# Substitutions in an antibody Fv modeled against a Rhodothermus BON domain-containing protein

Target, a BON domain-containing protein from Rhodothermus (possibly a single domain of it): MTLGHSPSPSHTASDHALALRLARVLEQIPACAIHVYVVEGHVTLCGRVASEDVLTQLLERVRTTPGVRSVKSSVHVLSTTPPISPLGI

Starting Fv: VH: EVQLVESGGGLVQPGGSLRLSCAASGFTLSSYHMHWVRQAPGKGLEWVARINPSSGDSRYADSVKGRFTISADTSKNTAYLQMNSLRAEDTAVYYCARALGTTPYSERLFLYWGQGTLVTVSS VL: DIQMTQSPSSLSASVGDRVTITCRASQDLYDNNFNLLAWYQQKPGKAPKLLIYWADELKSGVPSRFSGSGSGTDFTLTISSLQPEDFATYYCQQGYSDTPTFGQGTKVEIK

Predicted complex (target, then binder):
Amino acid sequence: MTLGHSPSPSHTASDHALALRLARVLEQIPACAIHVYVVEGHVTLCGRVASEDVLTQLLERVRTTPGVRSVKSSVHVLSTTPPISPLGI
Amino acid sequence: EVQLVESGGGLVQPGGSLRLSCAASGFTLSSYHMHWVRQAPGKGLEWVARINPSSGDSRYADSVKGRFTISADTSKNTAYLQMNSLRAEDTAVYYCARALGTTPYSERLFLYWGQGTLVTVSS
Amino acid sequence: DIQMTQSPSSLSASVGDRVTITCRASQDLYDNNFNLLAWYQQKPGKAPKLLIYWADELKSGVPSRFSGSGSGTDFTLTISSLQPEDFATYYCQQGYSDTPTFGQGTKVEIK
Repeated sequence: MTLGHSPSPSHTASDHALALRLARVLEQIPACAIHVYVVEGHVTLCGRVASEDVLTQLLERVRTTPGVRSVKSSVHVLSTTPPISPLGI
Repeated sequence: EVQLVESGGGLVQPGGSLRLSCAASGFTLSSYHMHWVRQAPGKGLEWVARINPSSGDSRYADSVKGRFTISADTSKNTAYLQMNSLRAEDTAVYYCARALGTTPYSERLFLYWGQGTLVTVSS
Repeated sequence: DIQMTQSPSSLSASVGDRVTITCRASQDLYDNNFNLLAWYQQKPGKAPKLLIYWADELKSGVPSRFSGSGSGTDFTLTISSLQPEDFATYYCQQGYSDTPTFGQGTKVEIK
């Protein structure tokens, strides 16, 4: 690190900086519709992803992001919709 | 949809050989570590081997080193287990399994499993 | 190799019961916000099915009555209200070392 590092932010400022880092992480994951909530480094995710593999990639990237202390996920994997019958939409 | 289909199991005499296949669909084999896990009748699960199909790098349980060889043909999206010098204690259902993910935090946990193929080593 | 010890080896329970299965590793499984432990369910004649990874992450599609907890060397699988389809054998498995190992299994039977 040739330029040093940013000062440690306040508790609230640390959560904001972390939320911005996570927003950039999420932009890199395809087909992702995820909302992120951060409190004291504890991250809650909610939303939907297209596959289990996308979910695993998402959770790995979030858990390894600097400043994350824990991750709680309410992210759902989209399932195949059954065929619509004429009588049972 | 990810599917793994094992084949090649059967009855073989001690000292014999078998080659198991694990045909993969719904993902690119070269992207994920592939594992073999076996289960002797009425017993628990035992990890056997893994391969990184992109590099050919492999690892084996001590119980099978020097006798078993794991391999992959990425053009066929298929992993293999060559089993030589078979012993009665190698009798088991052999499952192939795909890693959970592609990092050191996920490559040794198993997300998808085949239905297994039975190998019986008996006189 | 990392030894994985499950307790109990078997249990009998009724539908609606809370069931707790423990797993102890012979060394710490924690690395960089991951506990490298998974739980699998296996029914007779079927392949194992992943329930929980990283000790507490529920695989998608697994009923919410299943939960995992613990860190380091001591881990717990809990079924909050046992259902008829939950009678199976359960395995813990460490993915920390290059030689993954499983617990000996816990058979959950109907009382």

The target site is mainly helical. It presents the acidic Glu52, Asp53 and Glu60, the basic Arg63, and the uncharged Leu55, Thr56, Leu59 and Thr64. Val71 and Ser73 lie in strand structure, and Val68 and Val77 in loops. Numbering is sequential along each chain, and antibody residues are marked heavy-chain or light-chain.

All complexes are computed models, and the binding outcomes drawn from them are predictions rather than measurements. Each mutant is made from and compared with the baseline, the best design up to that point.

## Heavy-chain L100N and light-chain N33V

Heavy-chain L100N (CDR-H3) with light-chain N33V (CDR-L1) is expected to give a much weaker binder. In the baseline, heavy-chain Leu100 rests against target Thr56, while light-chain Asn33 packs against target Arg63 and hydrogen-bonds to the backbone of Arg63 and Val68. Valine cannot make side-chain hydrogen bonds, and asparagine is a poor hydrophobic partner. Either could matter, but the mutant cannot be placed reliably on the target.

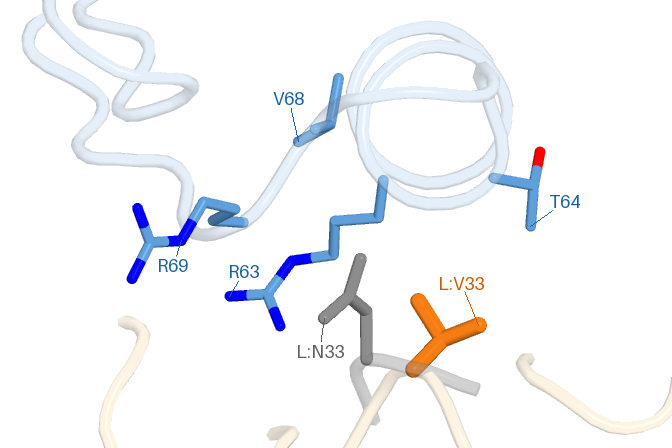
Light-chain N33V overlaid on the baseline pose near target Arg63 and Val68, with the old side chain gray, the new one orange and target residues blue. Here and below, any dashes link polar atoms that lie close in one sampled model; the description keeps to bonds found in a majority of the models.

## Heavy-chain T103K

Heavy-chain T103K, in CDR-H3, comes out far behind in the prediction. The original threonine lies against target Glu60 and hydrogen-bonds to it. Lysine would complement that charge, yet no dependable binding geometry emerges, suggesting that a close fit matters more here than charge.

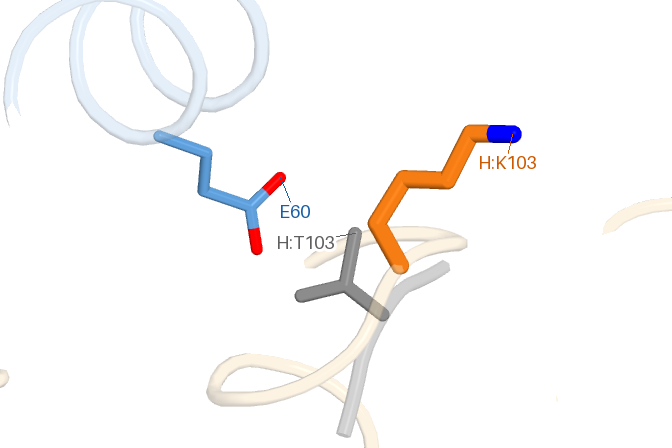
Heavy-chain T103K overlaid on the baseline pose beside target Glu60.

## Heavy-chain Y105R and light-chain E57Q

Combining heavy-chain Y105R (CDR-H3) and light-chain E57Q (CDR-L2) yields an expected stronger binder. Heavy-chain Tyr105 lies against target Thr64, whereas its arginine replacement packs and forms a salt bridge with Glu60. Light-chain Gln57 keeps the glutamate's contact with target Leu59 but gives up its salt bridge to Arg63. The binder shifts, and heavy-chain Ser106 loses its hydrogen bond to target Glu60.

Both substitutions make the Fv more positive, which plausibly suits this acidic site, although their contributions cannot be separated. Both enter the baseline.

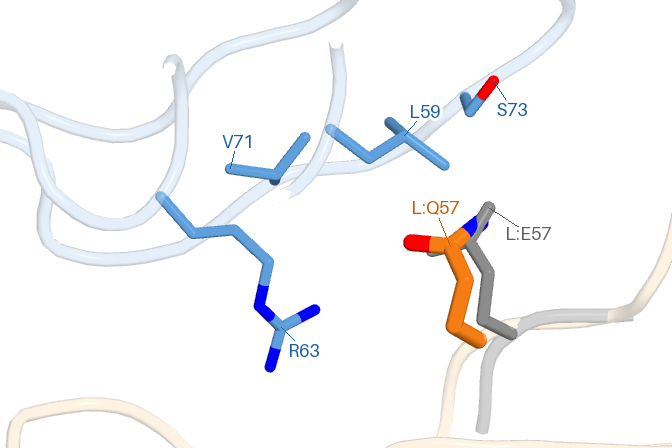
Light-chain E57Q with target Leu59, Arg63, Val71 and Ser73.

## Heavy-chain Y32H and S106Y

With heavy-chain Y32H (CDR-H1) and S106Y (CDR-H3), the prediction falls behind the baseline. Heavy-chain Tyr32 hydrogen-bonds to target Asp53, which the shorter histidine only grazes. Heavy-chain Tyr106, like the serine before it, has little contact with the target. In the shifted complex, light-chain Tyr53 engages target Glu52 and Thr56, but heavy-chain Arg105 leaves Glu60. The lost polar interactions probably outweigh the gains.

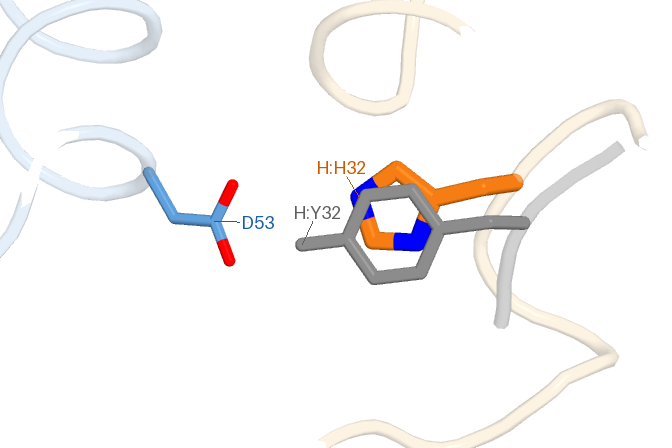
Heavy-chain Y32H beside target Asp53.

## Heavy-chain L111F and light-chain D56R

A weaker binder is expected from heavy-chain L111F (CDR-H3) plus light-chain D56R (CDR-L2). Heavy-chain Phe111 packs against target Glu52 as the leucine does. Light-chain Arg56, however, replaces a salt bridge to target Arg63 with a like charge and finds no lasting partner. As the binder moves, packing also lapses between light-chain Trp54 and target Arg63, and between heavy-chain Arg105 and target Glu60. The charge reversal is the likelier cause, though it is not tested alone.

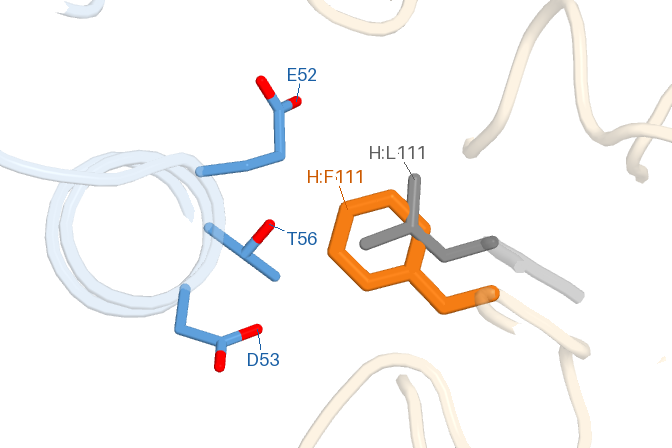
Heavy-chain L111F near target Glu52, Asp53 and Thr56.

## Heavy-chain T102R

Heavy-chain T102R, in CDR-H3, comes out about level in the prediction. The binder repositions, but neither side chain engages the target consistently. Positive charge without a partner seems to add little, and the threonine stays.

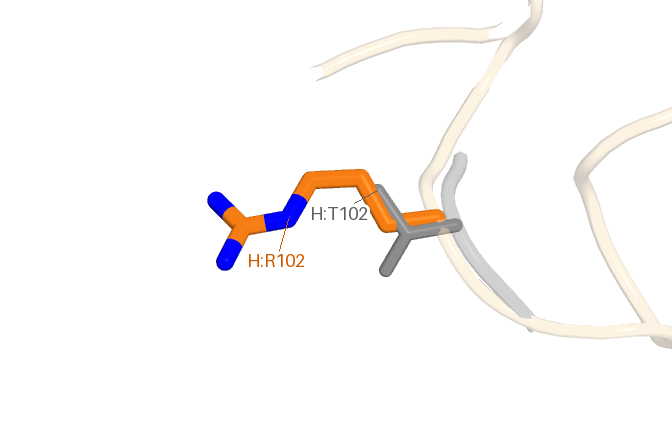
Heavy-chain T102R, with no target residue near enough to show.

## Heavy-chain T103Y

The heavy-chain T103Y mutant is expected to be a much weaker binder. Tyrosine still lies against target Glu60 but lacks the threonine's hydrogen bond. The pose changes, and nearby heavy-chain Arg105 loses its packing and salt bridge with Glu60. Together with the lysine result, this suggests that this CDR-H3 position needs a compact hydrogen-bond donor.

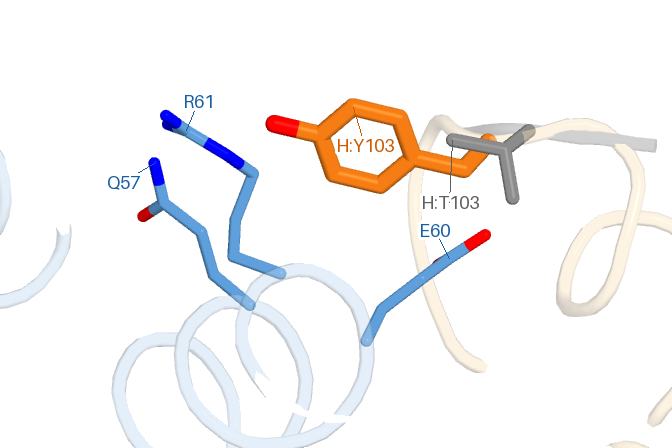
Heavy-chain T103Y near target Gln57, Glu60 and Arg61.

## Light-chain K59L

The prediction puts light-chain K59L, in CDR-L2, far behind. Lysine and leucine both pack against target Glu52, so although the binder shifts, the contacts do not explain the drop. One possibility is that the lysine's charge helps near this glutamate even without a salt bridge.

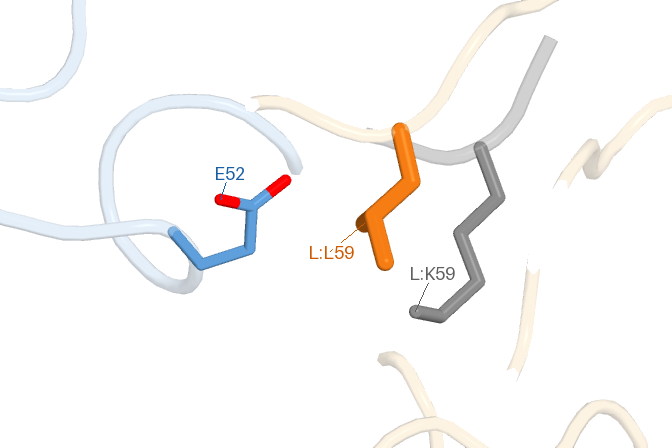
Light-chain K59L beside target Glu52.

## Light-chain Y53R

Light-chain Y53R, in the framework next to CDR-L2, comes out ahead in the prediction. The tyrosine only skims target Glu52, Thr56 and Leu59, whereas arginine forms a salt bridge with Glu52. In the adjusted pose, light-chain Trp54 gains packing against target Thr56, and heavy-chain Ser106 regains its hydrogen bond to target Glu60 as heavy-chain Arg105 disengages. Turning a marginal contact into a charge pair probably drives the gain. Y53R is carried forward.

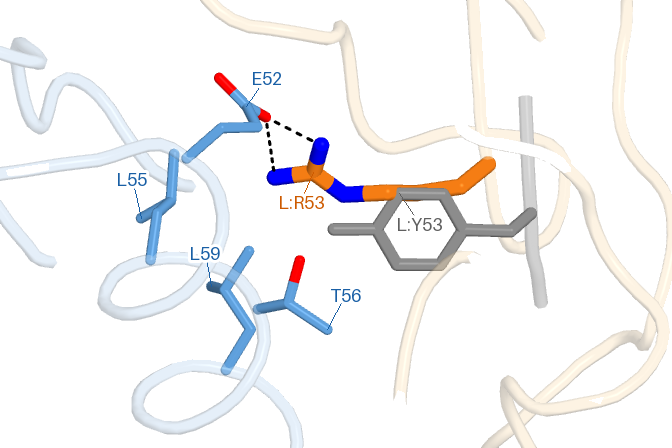
Light-chain Y53R with target Glu52, Leu55, Thr56 and Leu59.

## Light-chain W54L

Light-chain W54L, in CDR-L2, is expected to make the Fv a far weaker binder. The tryptophan spreads across target Thr56, Leu59, Glu60 and Arg63, while leucine holds no persistent contact. Light-chain Arg53 gains a hydrogen bond to target Thr56, and light-chain Asn33 loses its bond to target Val68. Hydrophobicity alone apparently cannot replace the broad indole ring.

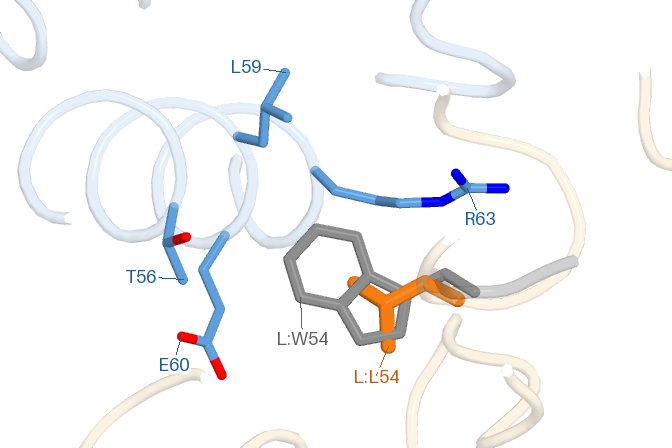
Light-chain W54L facing target Thr56, Leu59, Glu60 and Arg63.

## Heavy-chain L100F and light-chain R53Q

Heavy-chain L100F (CDR-H3) paired with light-chain R53Q (framework) trails far behind in the prediction. Heavy-chain Phe100 preserves the packing against target Thr56, but neutral light-chain Gln53 forfeits the Glu52 salt bridge and merely brushes Leu59. Light-chain Asn33, Trp54 and Lys59 also lose contacts, with target Arg63, Thr56 and Glu52 respectively. The missing charge is a plausible cause, though the bulkier phenylalanine may contribute.

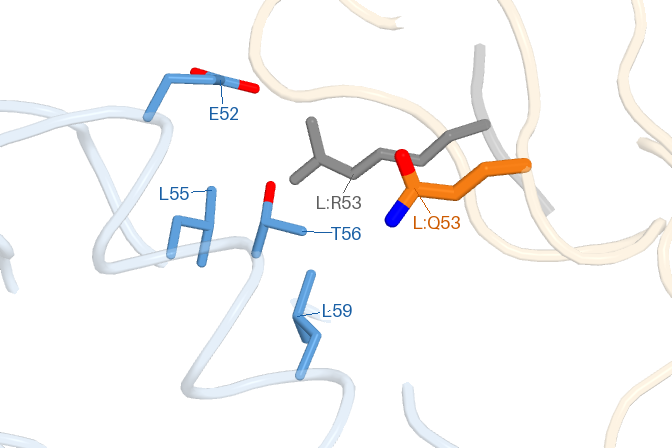
Light-chain R53Q with target Glu52, Leu55, Thr56 and Leu59.

## Heavy-chain S106N and light-chain R53K

Little change in binding is expected from heavy-chain S106N (CDR-H3) with light-chain R53K (framework). Heavy-chain Asn106 maintains the hydrogen bond to target Glu60. Light-chain Lys53 maintains the Glu52 salt bridge and adds a hydrogen bond to Thr56, suggesting that either basic residue can serve. Heavy-chain Arg105 re-engages target Glu60, but light-chain Asn33 loses hydrogen bonds to target Arg63 and Val68, and light-chain Ser60 leaves target Val77. Neither substitution is kept.

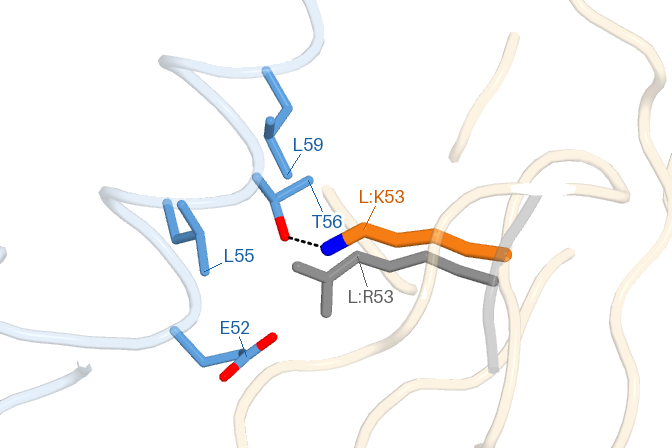
Light-chain R53K with target Glu52, Leu55, Thr56 and Leu59.

## Heavy-chain L100I and light-chain D56W

The mutant carrying heavy-chain L100I (CDR-H3) and light-chain D56W (CDR-L2) is expected to be a much weaker binder. Heavy-chain Ile100 meets target Thr56 as leucine does. Light-chain Trp56 abandons the salt bridge to target Arg63 and settles on nothing else. This points toward the missing aspartate, without excluding a cost from the branched isoleucine.

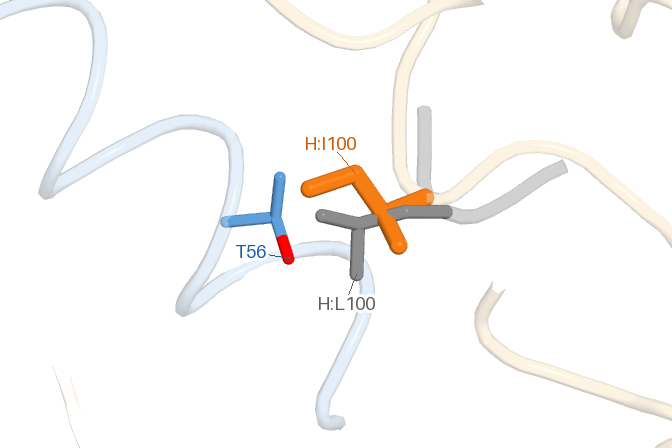
Heavy-chain L100I beside target Thr56.

## Heavy-chain S106A and light-chain F34A

Heavy-chain S106A (CDR-H3) and light-chain F34A (CDR-L1) together leave the prediction essentially unchanged. Heavy-chain Ala106 cannot keep the hydrogen bond to target Glu60. Light-chain Phe34 covers target Glu60, Arg63 and Thr64, whereas alanine scarcely reaches Arg63. Heavy-chain Arg105 may compensate, since it now forms a salt bridge with target Glu60 and packs against Glu60 and Thr64. The baseline is retained.

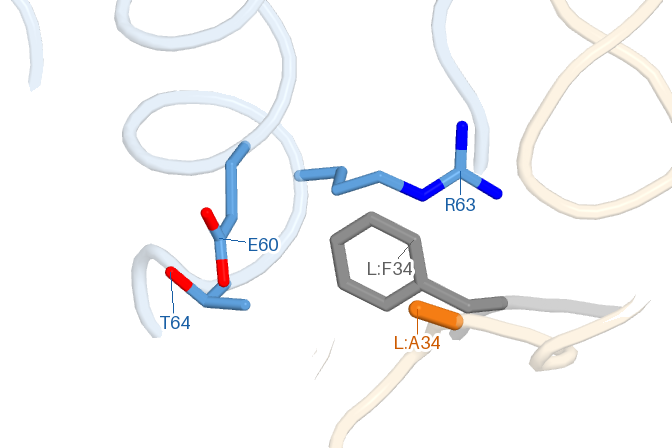
Light-chain F34A near target Glu60, Arg63 and Thr64.

## Light-chain W54Y

Light-chain W54Y, in CDR-L2, comes out behind in the prediction. Tyrosine trades the tryptophan's broad packing for a hydrogen bond to target Glu60, while light-chain Arg53 picks up contacts with target Thr56 and Leu59. The loss is smaller than with leucine, suggesting that a smaller polar ring is only a partial replacement.

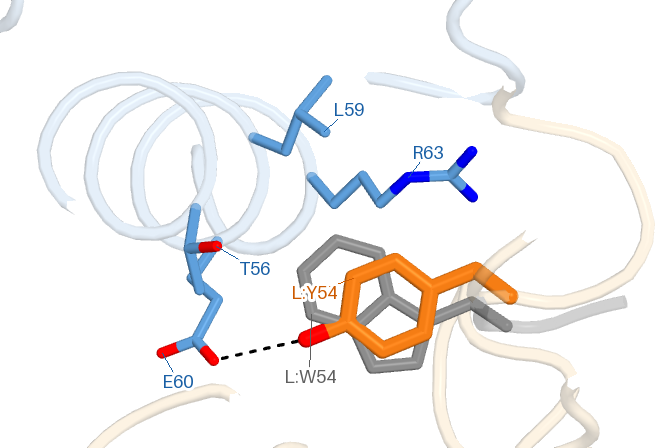
Light-chain W54Y facing target Thr56, Leu59, Glu60 and Arg63.

## Light-chain F34L

A stronger binder is expected with light-chain F34L, in CDR-L1. Leucine keeps the phenylalanine's packing against target Arg63 and Thr64 but releases Glu60. That glutamate regains its salt bridge with heavy-chain Arg105 and loses its hydrogen bond with heavy-chain Ser106. Light-chain Asn32 and Asn33 gain packing against target Thr64 and Arg63, respectively.

Leucine may leave room for the arginine while preserving contacts that alanine gives up. F34L joins the baseline.

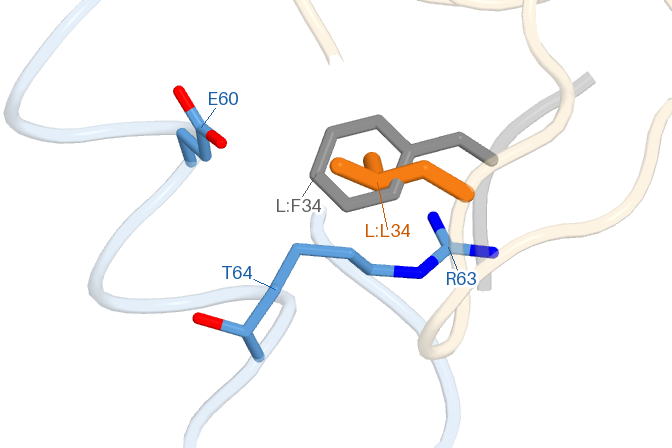
Light-chain F34L near target Glu60, Arg63 and Thr64.

## Light-chain R53Y and W54H

Light-chain R53Y (framework) with W54H (CDR-L2) falls behind in the prediction. The restored tyrosine packs against target Thr56 in place of the Glu52 salt bridge. Histidine loses the tryptophan's packing across target Thr56, Leu59 and Glu60, keeping only a glancing contact with Glu60. Heavy-chain Ser106 bonds to target Glu60 again, and light-chain Ser60 parts from target Val77. Earlier mutants suggest that both substitutions could be costly.

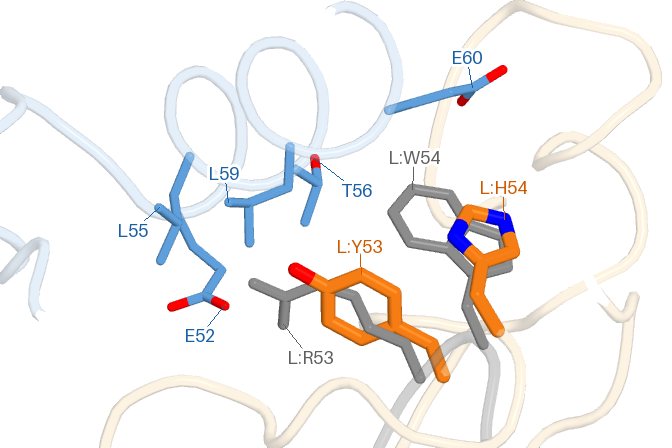
Light-chain R53Y and W54H with target Glu52, Leu55, Thr56, Leu59 and Glu60.

## Light-chain D56K

On its own, light-chain D56K, in CDR-L2, is expected to give a far weaker binder. It removes the aspartate that pairs with target Arg63, and the resulting complex is too uncertain to assign contacts. As with the arginine and tryptophan mutants here, the result suggests a need for negative charge.

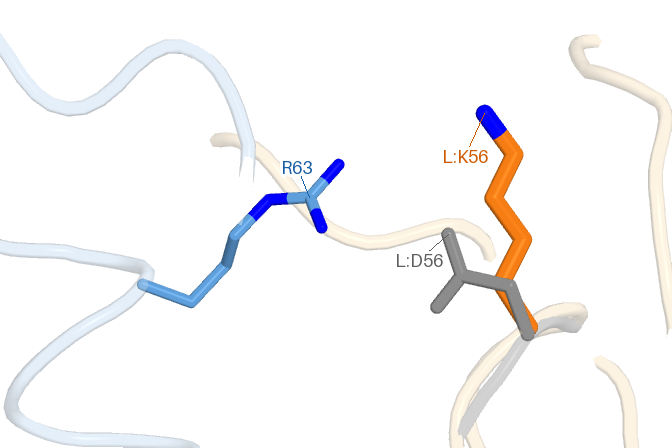
Light-chain D56K overlaid on the baseline pose beside target Arg63.

## Resulting design

The best design carries heavy-chain Y105R and light-chain F34L, Y53R and E57Q. It comes out far ahead of the starting Fv in the prediction, with a confidently modeled interface.

Final Fv: VH: EVQLVESGGGLVQPGGSLRLSCAASGFTLSSYHMHWVRQAPGKGLEWVARINPSSGDSRYADSVKGRFTISADTSKNTAYLQMNSLRAEDTAVYYCARALGTTPRSERLFLYWGQGTLVTVSS VL: DIQMTQSPSSLSASVGDRVTITCRASQDLYDNNLNLLAWYQQKPGKAPKLLIRWADQLKSGVPSRFSGSGSGTDFTLTISSLQPEDFATYYCQQGYSDTPTFGQGTKVEIK

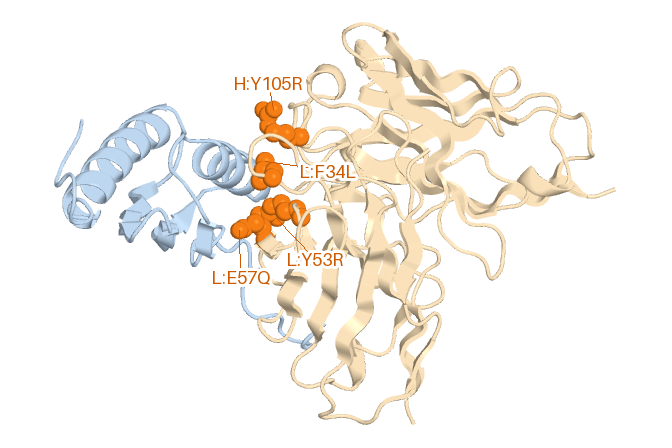
The whole final complex, with the target pale blue, the binder pale orange and side chains that differ from the start as orange spheres.

## What the target asks of a binder

The predictions favor charges matched to individual partners. Target Glu52 suits a basic residue at light-chain 53, with light-chain Lys59 and Ser60 and heavy-chain Leu111 alongside. Target Asp53 pairs with heavy-chain Arg98 and Tyr32. Target Glu60 takes a small hydroxyl from heavy-chain Thr103 and a salt bridge from heavy-chain Arg105. Target Arg63 calls for the opposite charge, supplied by light-chain Asp56.

For packing, the predictions favor the broad ring of light-chain Trp54 over target Thr56, Leu59 and Glu60, and a medium-sized leucine at light-chain 34 against target Arg63 and Thr64. Heavy-chain Leu100 covers target Thr56, while the amides light-chain Asn33 and Gln57 bond to exposed target backbone, although none of these is tested alone.

The predictions disfavor long or bulky side chains at heavy-chain 103, smaller ones at light-chain 54, loss of positive charge at light-chain 53 or 59, and loss of the acid at light-chain 56.